The target is a hemerythrin-like domain-containing protein from Rhodococcus: MTTPTAHTTRPDTREMVVVHNCFRRQFAALPALVRRVPAGDTARAGEVVTFFEELATALHHHHSSEDDLLWPKLLDRAPTDAALVLRMEEQHERISELLSLARTQGAAFTADAVDGEPLAKTLTALSDALCEHLAEEERHILPMAEQFMTLAEWQEMGDRGRASIPKDRLLVFLGFILQGATPEERRMFLSEMPFAARMAWSILGRRAFRKDYRRIYRTEPAAF

The starting binder is a nanobody (VHH): QVQLVESGGGLVQAGGSLRLSCAASGSFFFFAIMGWYRQAPGKQRELVAAINSGGNTKYADSVKGRFTISRGNAKNTVYLQMNSLSVEDTAVYYCAASFVVVDIDGIREDEYAYWGQGTQVTVSS

Here is the predicted structure of the unmutated complex.
């Protein structure tokens, strides 16, 4: 006789909250990074906008993974909560619109670096919309995912997210994720990685992260 | 939830002391610059004090020597100890956080992305 699968195979959504907090921190910092670009410094404007574009691409893929792999299953398996799921889809659309506007404004800003305020205001609105969305998702959707998703389905979303990051940027993104994590969260996150990836992090990752962090933020990251 | 929640405000007589606390969600704010701002009725919001993740501090000239900002050992609480209070210190006090990790002397109000709802401090003469 087999035991019921419900209490031995549930997703652990804590990993998603760690990733969400990375997005929160980085998008919250972007308006200030833009405003600190000296007028006419197109090289610095380029660095900041390139970082924004990298974050925007990662966020897009995170949301696309949810759109493709999470919402359809929740709509099918938890129909009494359909209105909540549809609101999440609408919030993704709003965030996508803000990302698109910021990309357009970023392109204009990198051309001459004269006035970053339109971009900074859009990035502020984007950060606000993102934080509201992530708070609702964490409060309402993650419990549904734990109840209605299988562990395998949940792991597929994580794998898709990791696959969407360019291989030469994986260690840097991991550094941004781990920087804001507790020691327990770091152990959990690292333990889920393949052995080769853990070794690459231990040998090369901290140095790669610190170098990129200094380039982006022009200061030393806190040790971790 | 990711949020900042202030407490410890109230009514105090001039010359008295008060200690404000800001509860920060878990580890999210560990590496943020944390600040206290205040706004008196009809006035612009102004910096009171800030502290970075390394413990370096900045104070407004009007509070230097009277107020002390600190972080708890677990870094999830920020305190503002206010001594020698006067009626000019009457304001709503806000906890705020910034993820722009720069020299604390150079941080600006518009670089704080997260704000609490505020706590009232009233100093009676």
């Amino acid at each position: 006789m087999t035991t019921p699968t419900a209490h031995t195979t549930r997703p652990d959504t804590r990993e998603m909250v760690v990733v969400h907090n990375c997005f929160r921190r980085q998008f919250a910092a972007l308006p200030a990074l833009v405003r600190r670009v000296p007028a006419g410094d197109t090289a610095r404007a380029g660095e900041v906008v390139t970082f924004f574009e990298e974050l925007a691409t990662a966020l897009h893929h995170h949301h696309s993974s949810e759109d493709d792999l999470l919402w359809p299953k929740l709509l099918d398996r938890a129909p009494t909560d359909a209105a909540l799921v549809l609101r999440m889809e609408e919030q993704h659309e709003r965030i996508s619109e803000l990302l698109s506007l910021a990309r357009t404004q970023g392109a204009a800003f990198t051309a001459d670096a004269v006035d970053g305020e339109p971009l900074a205001k859009t990035l502020t609105a984007l950060s606000d919309a993102l934080c509201e969305h992530l708070a609702e998702e964490e409060r309402h959707i993650l419990p549904m995912a734990e109840q209605f998703m299988t562990l395998a389905e949940w792991q597929e979303m994580g794998d898709r997210g990791r696959a969407s990051i360019p291989k030469d940027r994986l260690l840097v993104f991991l550094g941004f994720i781990l920087q804001g994590a507790t020691p327990e969260e770091r152990r959990m996150f690292l333990s889920e990685m393949p052995f080769a990836a853990r070794m690459a992090w231990s040998i090369l990752g901290r140095r790669a992260f610190r170098k990129d962090y200094r380039r982006i933020y022009r200061t030393e990251p806190a040790a971790f | 939830q990711v949020q900042l929640v202030e407490s410890g405000g109230g009514l105090v007589q001039a010359g008295g002391s008060l200690r404000l606390s800001c509860a920060a969600s878990g580890s999210f704010f560990f590496f943020a610059i944390m600040g206290w701002y205040r706004q008196a009725p009809g006035k612009q919001r102004e910096l009171v004090a800030a502290i970075n993740s390394g413990g370096n501090t900045k104070y407004a000239d009007s509070v230097k020597g009277r107020f002390t900002i600190s972080r708890g050992n677990a870094k999830n609480t920020v305190y503002l100890q206010m001594n020698s209070l006067s009626v000019e210190d009457t304001a709503v006090y806000y906890c705020a956080a910034s993820f722009v990790v720069v020299d604390i002397d150079g941080i600006r109000e518009d670089e704080y992305a997260y704000w609490g709802q505020g706590t009232q401090v009233t100093v009676s003469s």

The site is largely helical and rich in arginine. Target Arg24 and Arg25 form a patch that meets the binder's Val2 (framework), Phe28 (CDR1) and Phe99 (CDR3), while other CDR3 residues lie along target Ala28, Ala32, Arg35 and Arg36. CDR1 also reaches target Gln179 and Gly180, and both binder loops touch a target loop bearing Thr219 and Ala222. Residues are numbered sequentially along each chain, with no antibody numbering scheme.

All structures and effects on binding described here are inferred by computation, and none has been measured. Each step makes one substitution in the parent sequence, meaning the best design so far, and is judged against it.

What does reversing a charge in CDR3 with R108E do? The variant comes out behind in the prediction. Binder Arg108 sits close to target Arg36, so a glutamate might be expected to turn repulsion into attraction, yet the variant cannot be placed reliably on the target. The contacts do not explain why, and Arg108 stays.

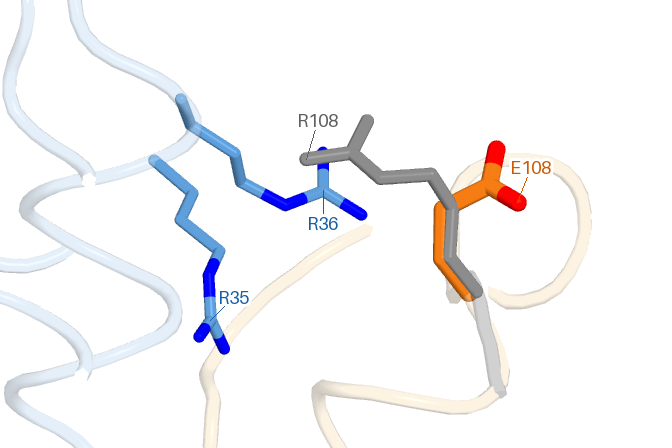
R108E is overlaid on the parent's pose, with the old side chain in gray, the new one in orange, and target Arg35 and Arg36 in blue. Each close-up shows one of several predicted models, with close polar atoms joined by dashes; only those that persist from model to model count as bonds in the text.

How does an acid fare one position earlier, with I107D? This variant also falls behind in the prediction. Binder Ile107 only grazes target Arg36, and with aspartate no dependable arrangement of the complex emerges. So light a contact explains little, though the isoleucine may help CDR3 hold its shape.

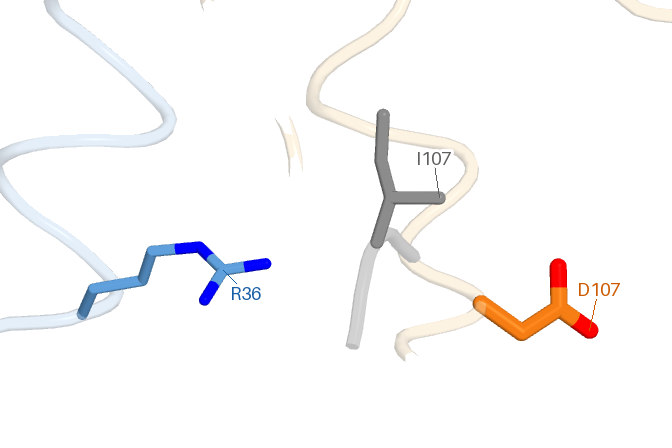
I107D is overlaid on the parent's pose beside target Arg36.

What happens when F31N puts a small polar residue in CDR1? The variant comes out far ahead in the prediction and becomes the parent sequence. Binder Phe31 lies against target Gln179, Gly180 and Ala222, whereas Asn31 just brushes Gln179 and Ala222. The ring may be too bulky for this corner of the site, in which case giving up contact lets the rest of the binder settle better.

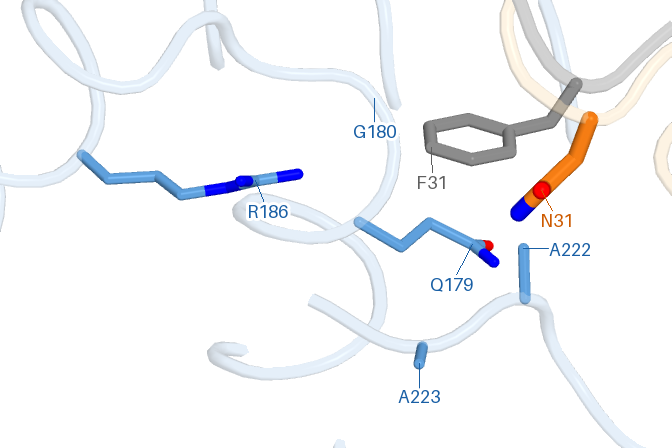
F31N is shown with target Gln179, Gly180 and Ala222.

What follows when G106D gives a CDR3 glycine an acidic side chain? The prediction puts the variant about level with the parent sequence, which keeps Gly106. Both residues hydrogen-bond to target Arg36 through their backbone. A bond of this kind needs no particular side chain, which may be why the substitution matters so little.

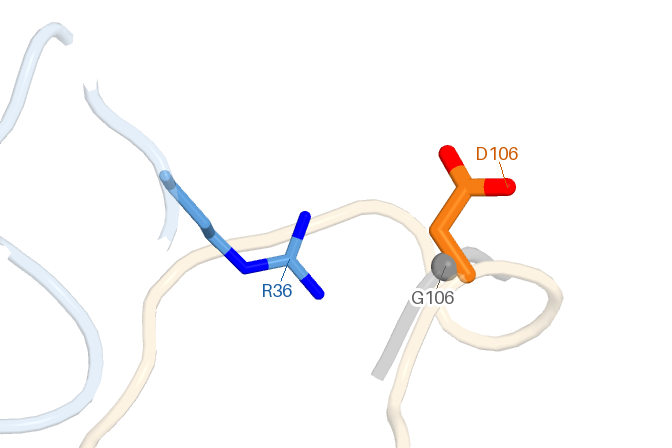
G106D is shown next to target Arg36.

How does F99R, which trades a CDR3 ring for a positive charge, compare? It lands far behind in the prediction. Binder Phe99 rests against target Arg25, and the arginine variant has no reliable placement. An aromatic face can stack on the flat charged group of an arginine, so the substitution probably removes useful packing while bringing like charges together.

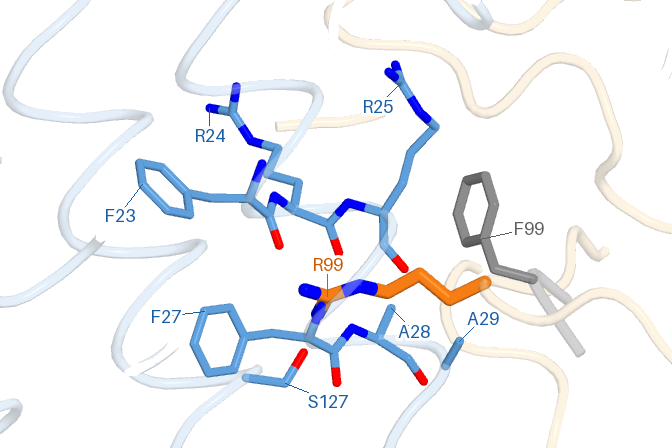
F99R is overlaid on the parent's pose near target Arg24, Arg25, Ala28 and Ala29.

What about a neutral side chain at the same position, with F99Q? This too comes out far behind in the prediction. Without the ring against target Arg25, the modelled complex is again uncertain. Since glutamine carries no charge, repulsion alone cannot account for both results, and the likelier common cause is loss of the phenylalanine's broad, flat surface.

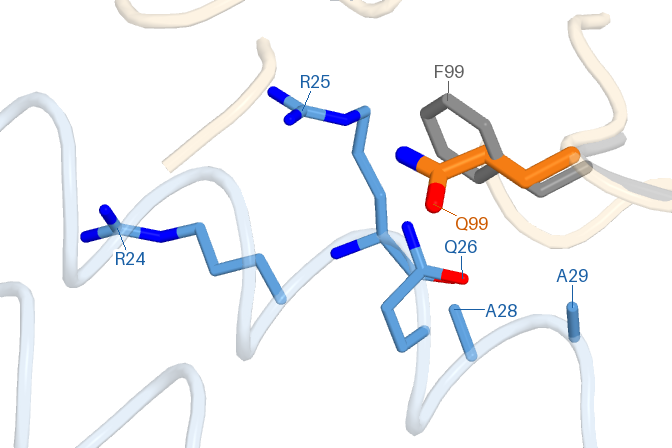
F99Q is shown with target Arg24, Arg25, Gln26, Ala28 and Ala29.

What does exchanging a CDR3 acid for a hydrophobic residue, D103I, bring? The two designs are roughly even in the prediction, and Asp103 stays. Binder Asp103 has no consistent partner on the target, and Ile103 merely skims target Thr219. The position appears to lie at the margin of the interface, where either chemistry is tolerated.

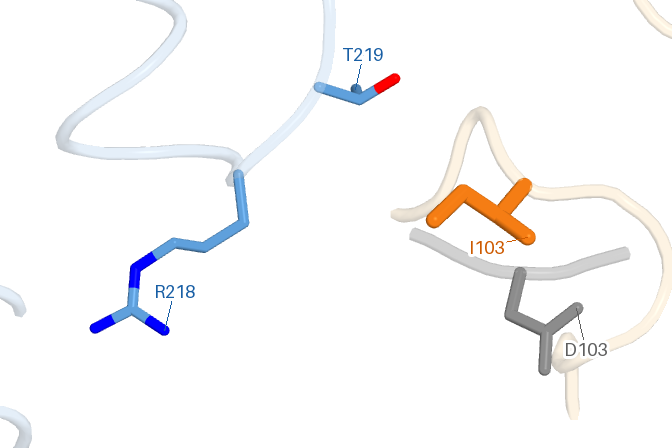
D103I is shown near target Arg218 and Thr219.

How does adding a hydroxyl to a CDR1 ring, F28Y, turn out? The variant comes out behind in the prediction. Binder Phe28 nestles against target Asn21, Arg24 and Arg25, while Tyr28 keeps Asn21 and Arg24 but loses Arg25. The hydroxyl needs extra room and a polar partner, and it may nudge the ring away from its better position.

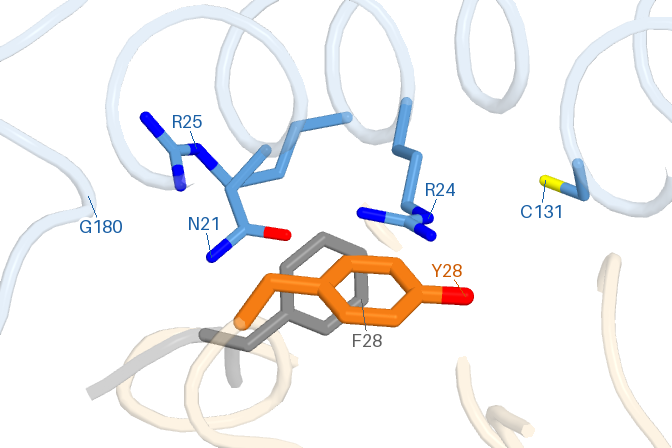
F28Y is shown among target Asn21, Arg24 and Arg25.

What happens when E111W replaces a CDR3 acid with a large ring? The prediction places it behind the parent sequence. Binder Glu111 lies against target Ala32 and Arg36 and forms a salt bridge with the arginine. Trp111 touches both but cannot pair charges. The binder also shifts: its Val100 moves from target Ala32 to Tyr217, its Ala113 meets target Ala28, its Val101 leaves target Thr219, and its Gly106 loses the hydrogen bond to target Arg36. The new contacts apparently do not repay these losses.

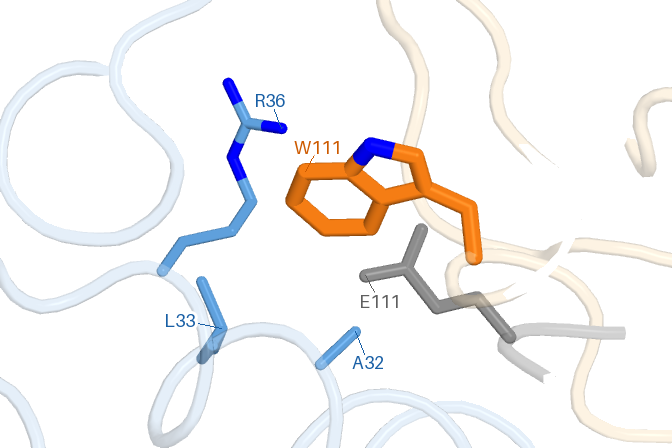
E111W is shown with target Ala32, Leu33 and Arg36.

How does CDR1 respond to a long, positive side chain, with N31R? The variant drops far behind in the prediction. Binder Asn31 makes only light contact with target Gln179 and Ala222, yet arginine here leaves no trustworthy model of the complex. Taken with the phenylalanine result, this suggests limited room, although added positive charge may also sit poorly on an arginine-rich site.

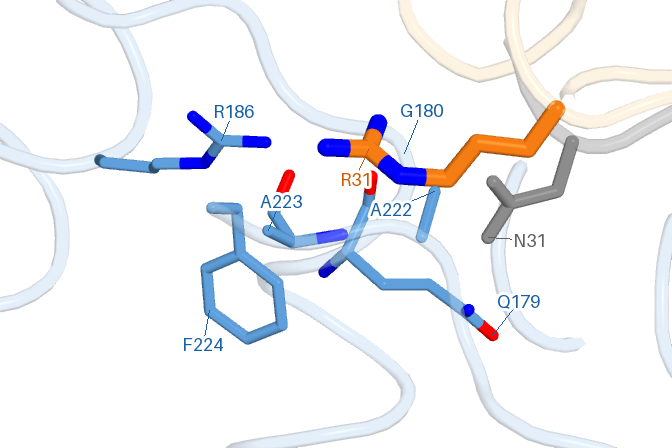
N31R is overlaid on the parent's pose near target Gln179, Gly180, Arg186 and Ala222.

What difference does one more carbon in CDR3 make, with V100I? The result is about a tie in the prediction, so Val100 remains. In the parent sequence, binder Val100 touches target Ala32 and Arg36, whereas Ile100 touches Ala32 and Leu33. Either branched hydrophobic side chain seems to suit this helix face, with one contact traded for another.

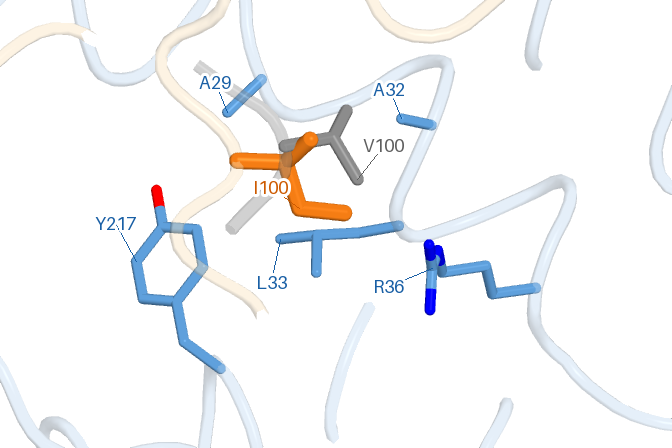
V100I is shown with target Ala29, Ala32, Leu33, Arg36 and Tyr217.

Where does lengthening a polar CDR1 residue, S27Q, leave the design? It ends up behind in the prediction. Binder Ser27 rests on target Thr182, but Gln27 instead brushes target Arg24 and Glu138 as the binder moves. Binder Phe28 exchanges target Asn21 and Arg25 for Ala28 and Cys131, binder Asn31 picks up target Arg25, and binder Val2 loses target Arg24. The longer side chain may not fit where serine sits, displacing its neighbours as a result.

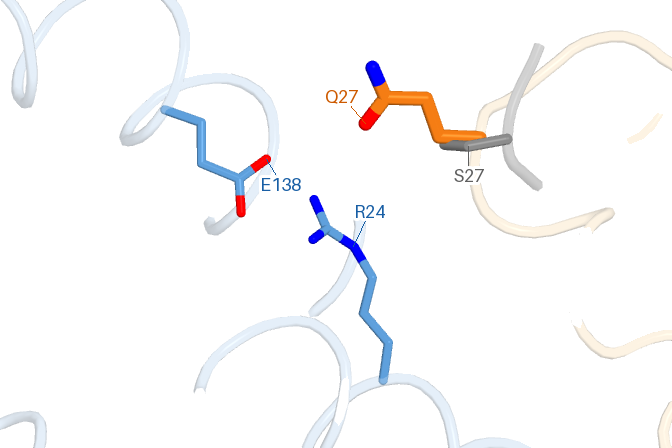
S27Q is shown with target Arg24 and Glu138, with the parent binder overlaid on the variant's pose.

What is the effect of enlarging a CDR3 alanine with A113I? The variant comes out far behind in the prediction. Binder Ala113 only just reaches target Ala28, and Ile113 presses against it more fully. That added contact does not explain the setback, though a branched side chain may crowd a close approach to the helix or strain the binder's loop.

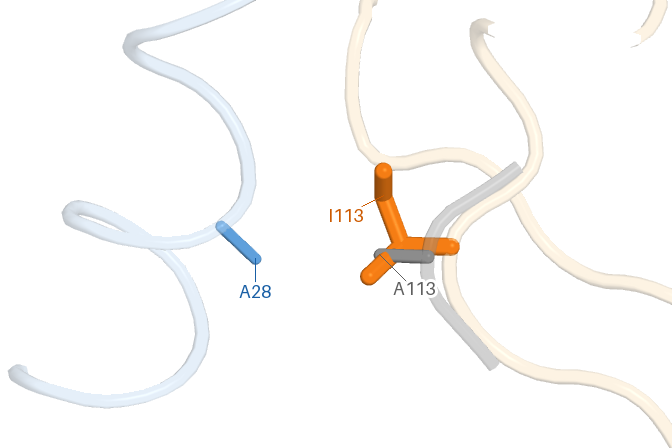
A113I is shown facing target Ala28.

What happens when E111D shortens a CDR3 acid? It comes out ahead in the prediction and is carried forward in the parent sequence. Like glutamate, binder Asp111 touches target Ala32 and forms a salt bridge with target Arg36, although it no longer lies along that arginine. Binder Arg108, Asp110 and Ala113 gain packing against target Arg36, Arg35 and Ala28, respectively. The shorter acid plausibly draws the loop closer to the helix while preserving the charge pair.

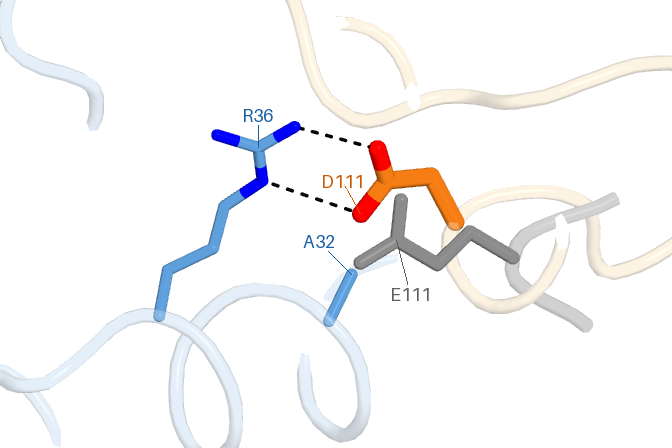
E111D is shown with target Ala32 and Arg36.

How does a nonpolar ring compare at that position, with D111F? The prediction leaves it far behind. Binder Phe111 leans on target Arg36 but has neither the aspartate's salt bridge nor its contact with target Ala32. As the binder shifts, its Asn31 loses a hydrogen bond to the backbone of target Gln179, its Val100 leaves target Ala32, and its Val102 replaces Val101 against target Thr219. As with tryptophan, lost charge and added bulk seem to disturb contacts well beyond the substituted residue.

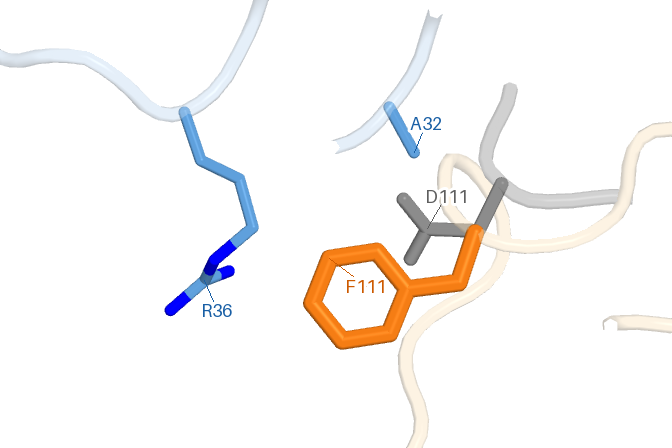
D111F is shown beside target Ala32 and Arg36.

What does trimming a CDR1 side chain to a methyl group, N31A, do? The variant runs about level in the prediction, and Asn31 is kept. In the current parent sequence, binder Asn31 hydrogen-bonds to the backbone of target Gln179. Ala31 instead sits against target Gly180, and binder Phe30 gains contact with target Ala181. The hydrogen bond thus looks replaceable, and small size best accounts for all the residues tried here.

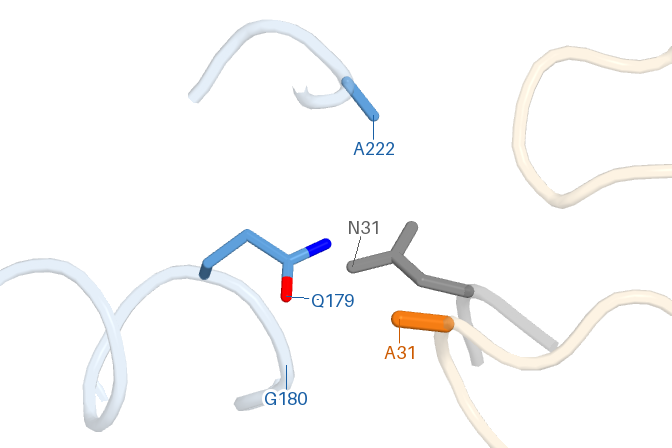
N31A is shown with target Gln179, Gly180 and Ala222.

How does a ring bearing a hydroxyl fare in CDR3, with D111Y? It comes out far behind in the prediction. Binder Asp111 touches target Ala32 and pairs with target Arg36, whereas the tyrosine variant cannot be positioned with any certainty. A hydroxyl can form hydrogen bonds but supplies no negative charge, and the result agrees with those for the other aromatic residues at this position.

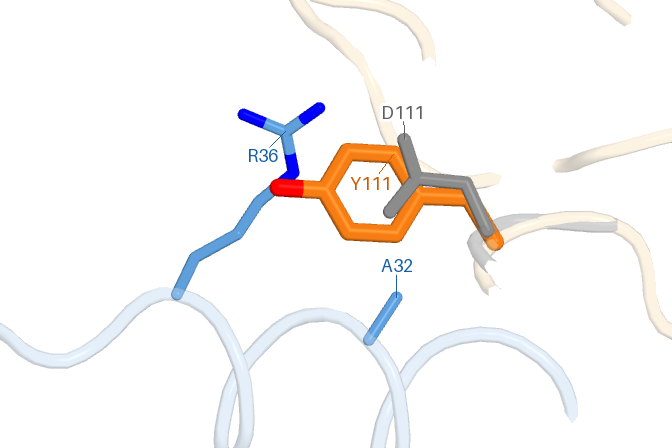
D111Y is overlaid on the parent's pose near target Ala32 and Arg36.

The best design of the series carries F31N/E111D. It comes out far ahead of the starting binder in the prediction, and its interface is modelled with moderate confidence.

Its sequence is: QVQLVESGGGLVQAGGSLRLSCAASGSFFFNAIMGWYRQAPGKQRELVAAINSGGNTKYADSVKGRFTISRGNAKNTVYLQMNSLSVEDTAVYYCAASFVVVDIDGIREDDYAYWGQGTQVTVSS

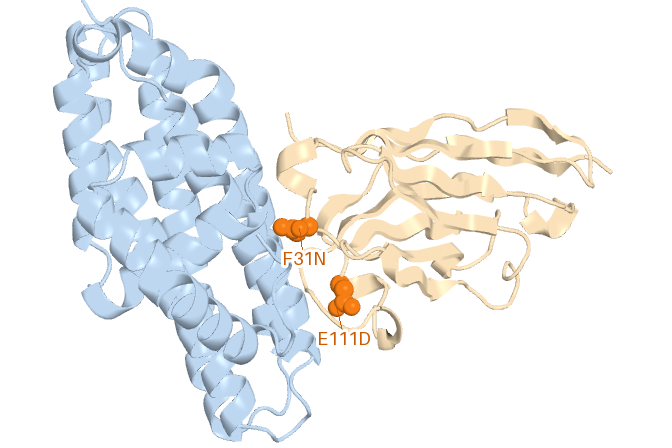
The whole final complex is shown with the target in pale blue, the binder in pale orange, and the side chains of F31N/E111D as orange spheres.

Against this target, the predictions favor a binder that meets the arginines in two ways. At target Arg24 and Arg25 they favor plain aromatic rings, binder Phe28 and Phe99, over tyrosine at 28 or a polar or charged residue at 99. At target Arg36 they favor an acid at binder position 111, with aspartate ahead of glutamate and aromatic residues to be avoided. A branched hydrophobic residue at binder position 100 covers target Ala32, and the backbone at binder position 106 adds a hydrogen bond to target Arg36.

Around these contacts, the predictions favor small side chains on the binder: asparagine or alanine at 31, facing target Gln179 and Gly180, serine at 27, and alanine at 113, opposite target Ala28. Every larger residue tried at these positions comes out behind, even where it touches more of the target. Binder positions 103 and 106 tolerate the substitutions tried, but acids at 107 and 108 are disfavored, so lying near a target arginine is not in itself a reason to add negative charge.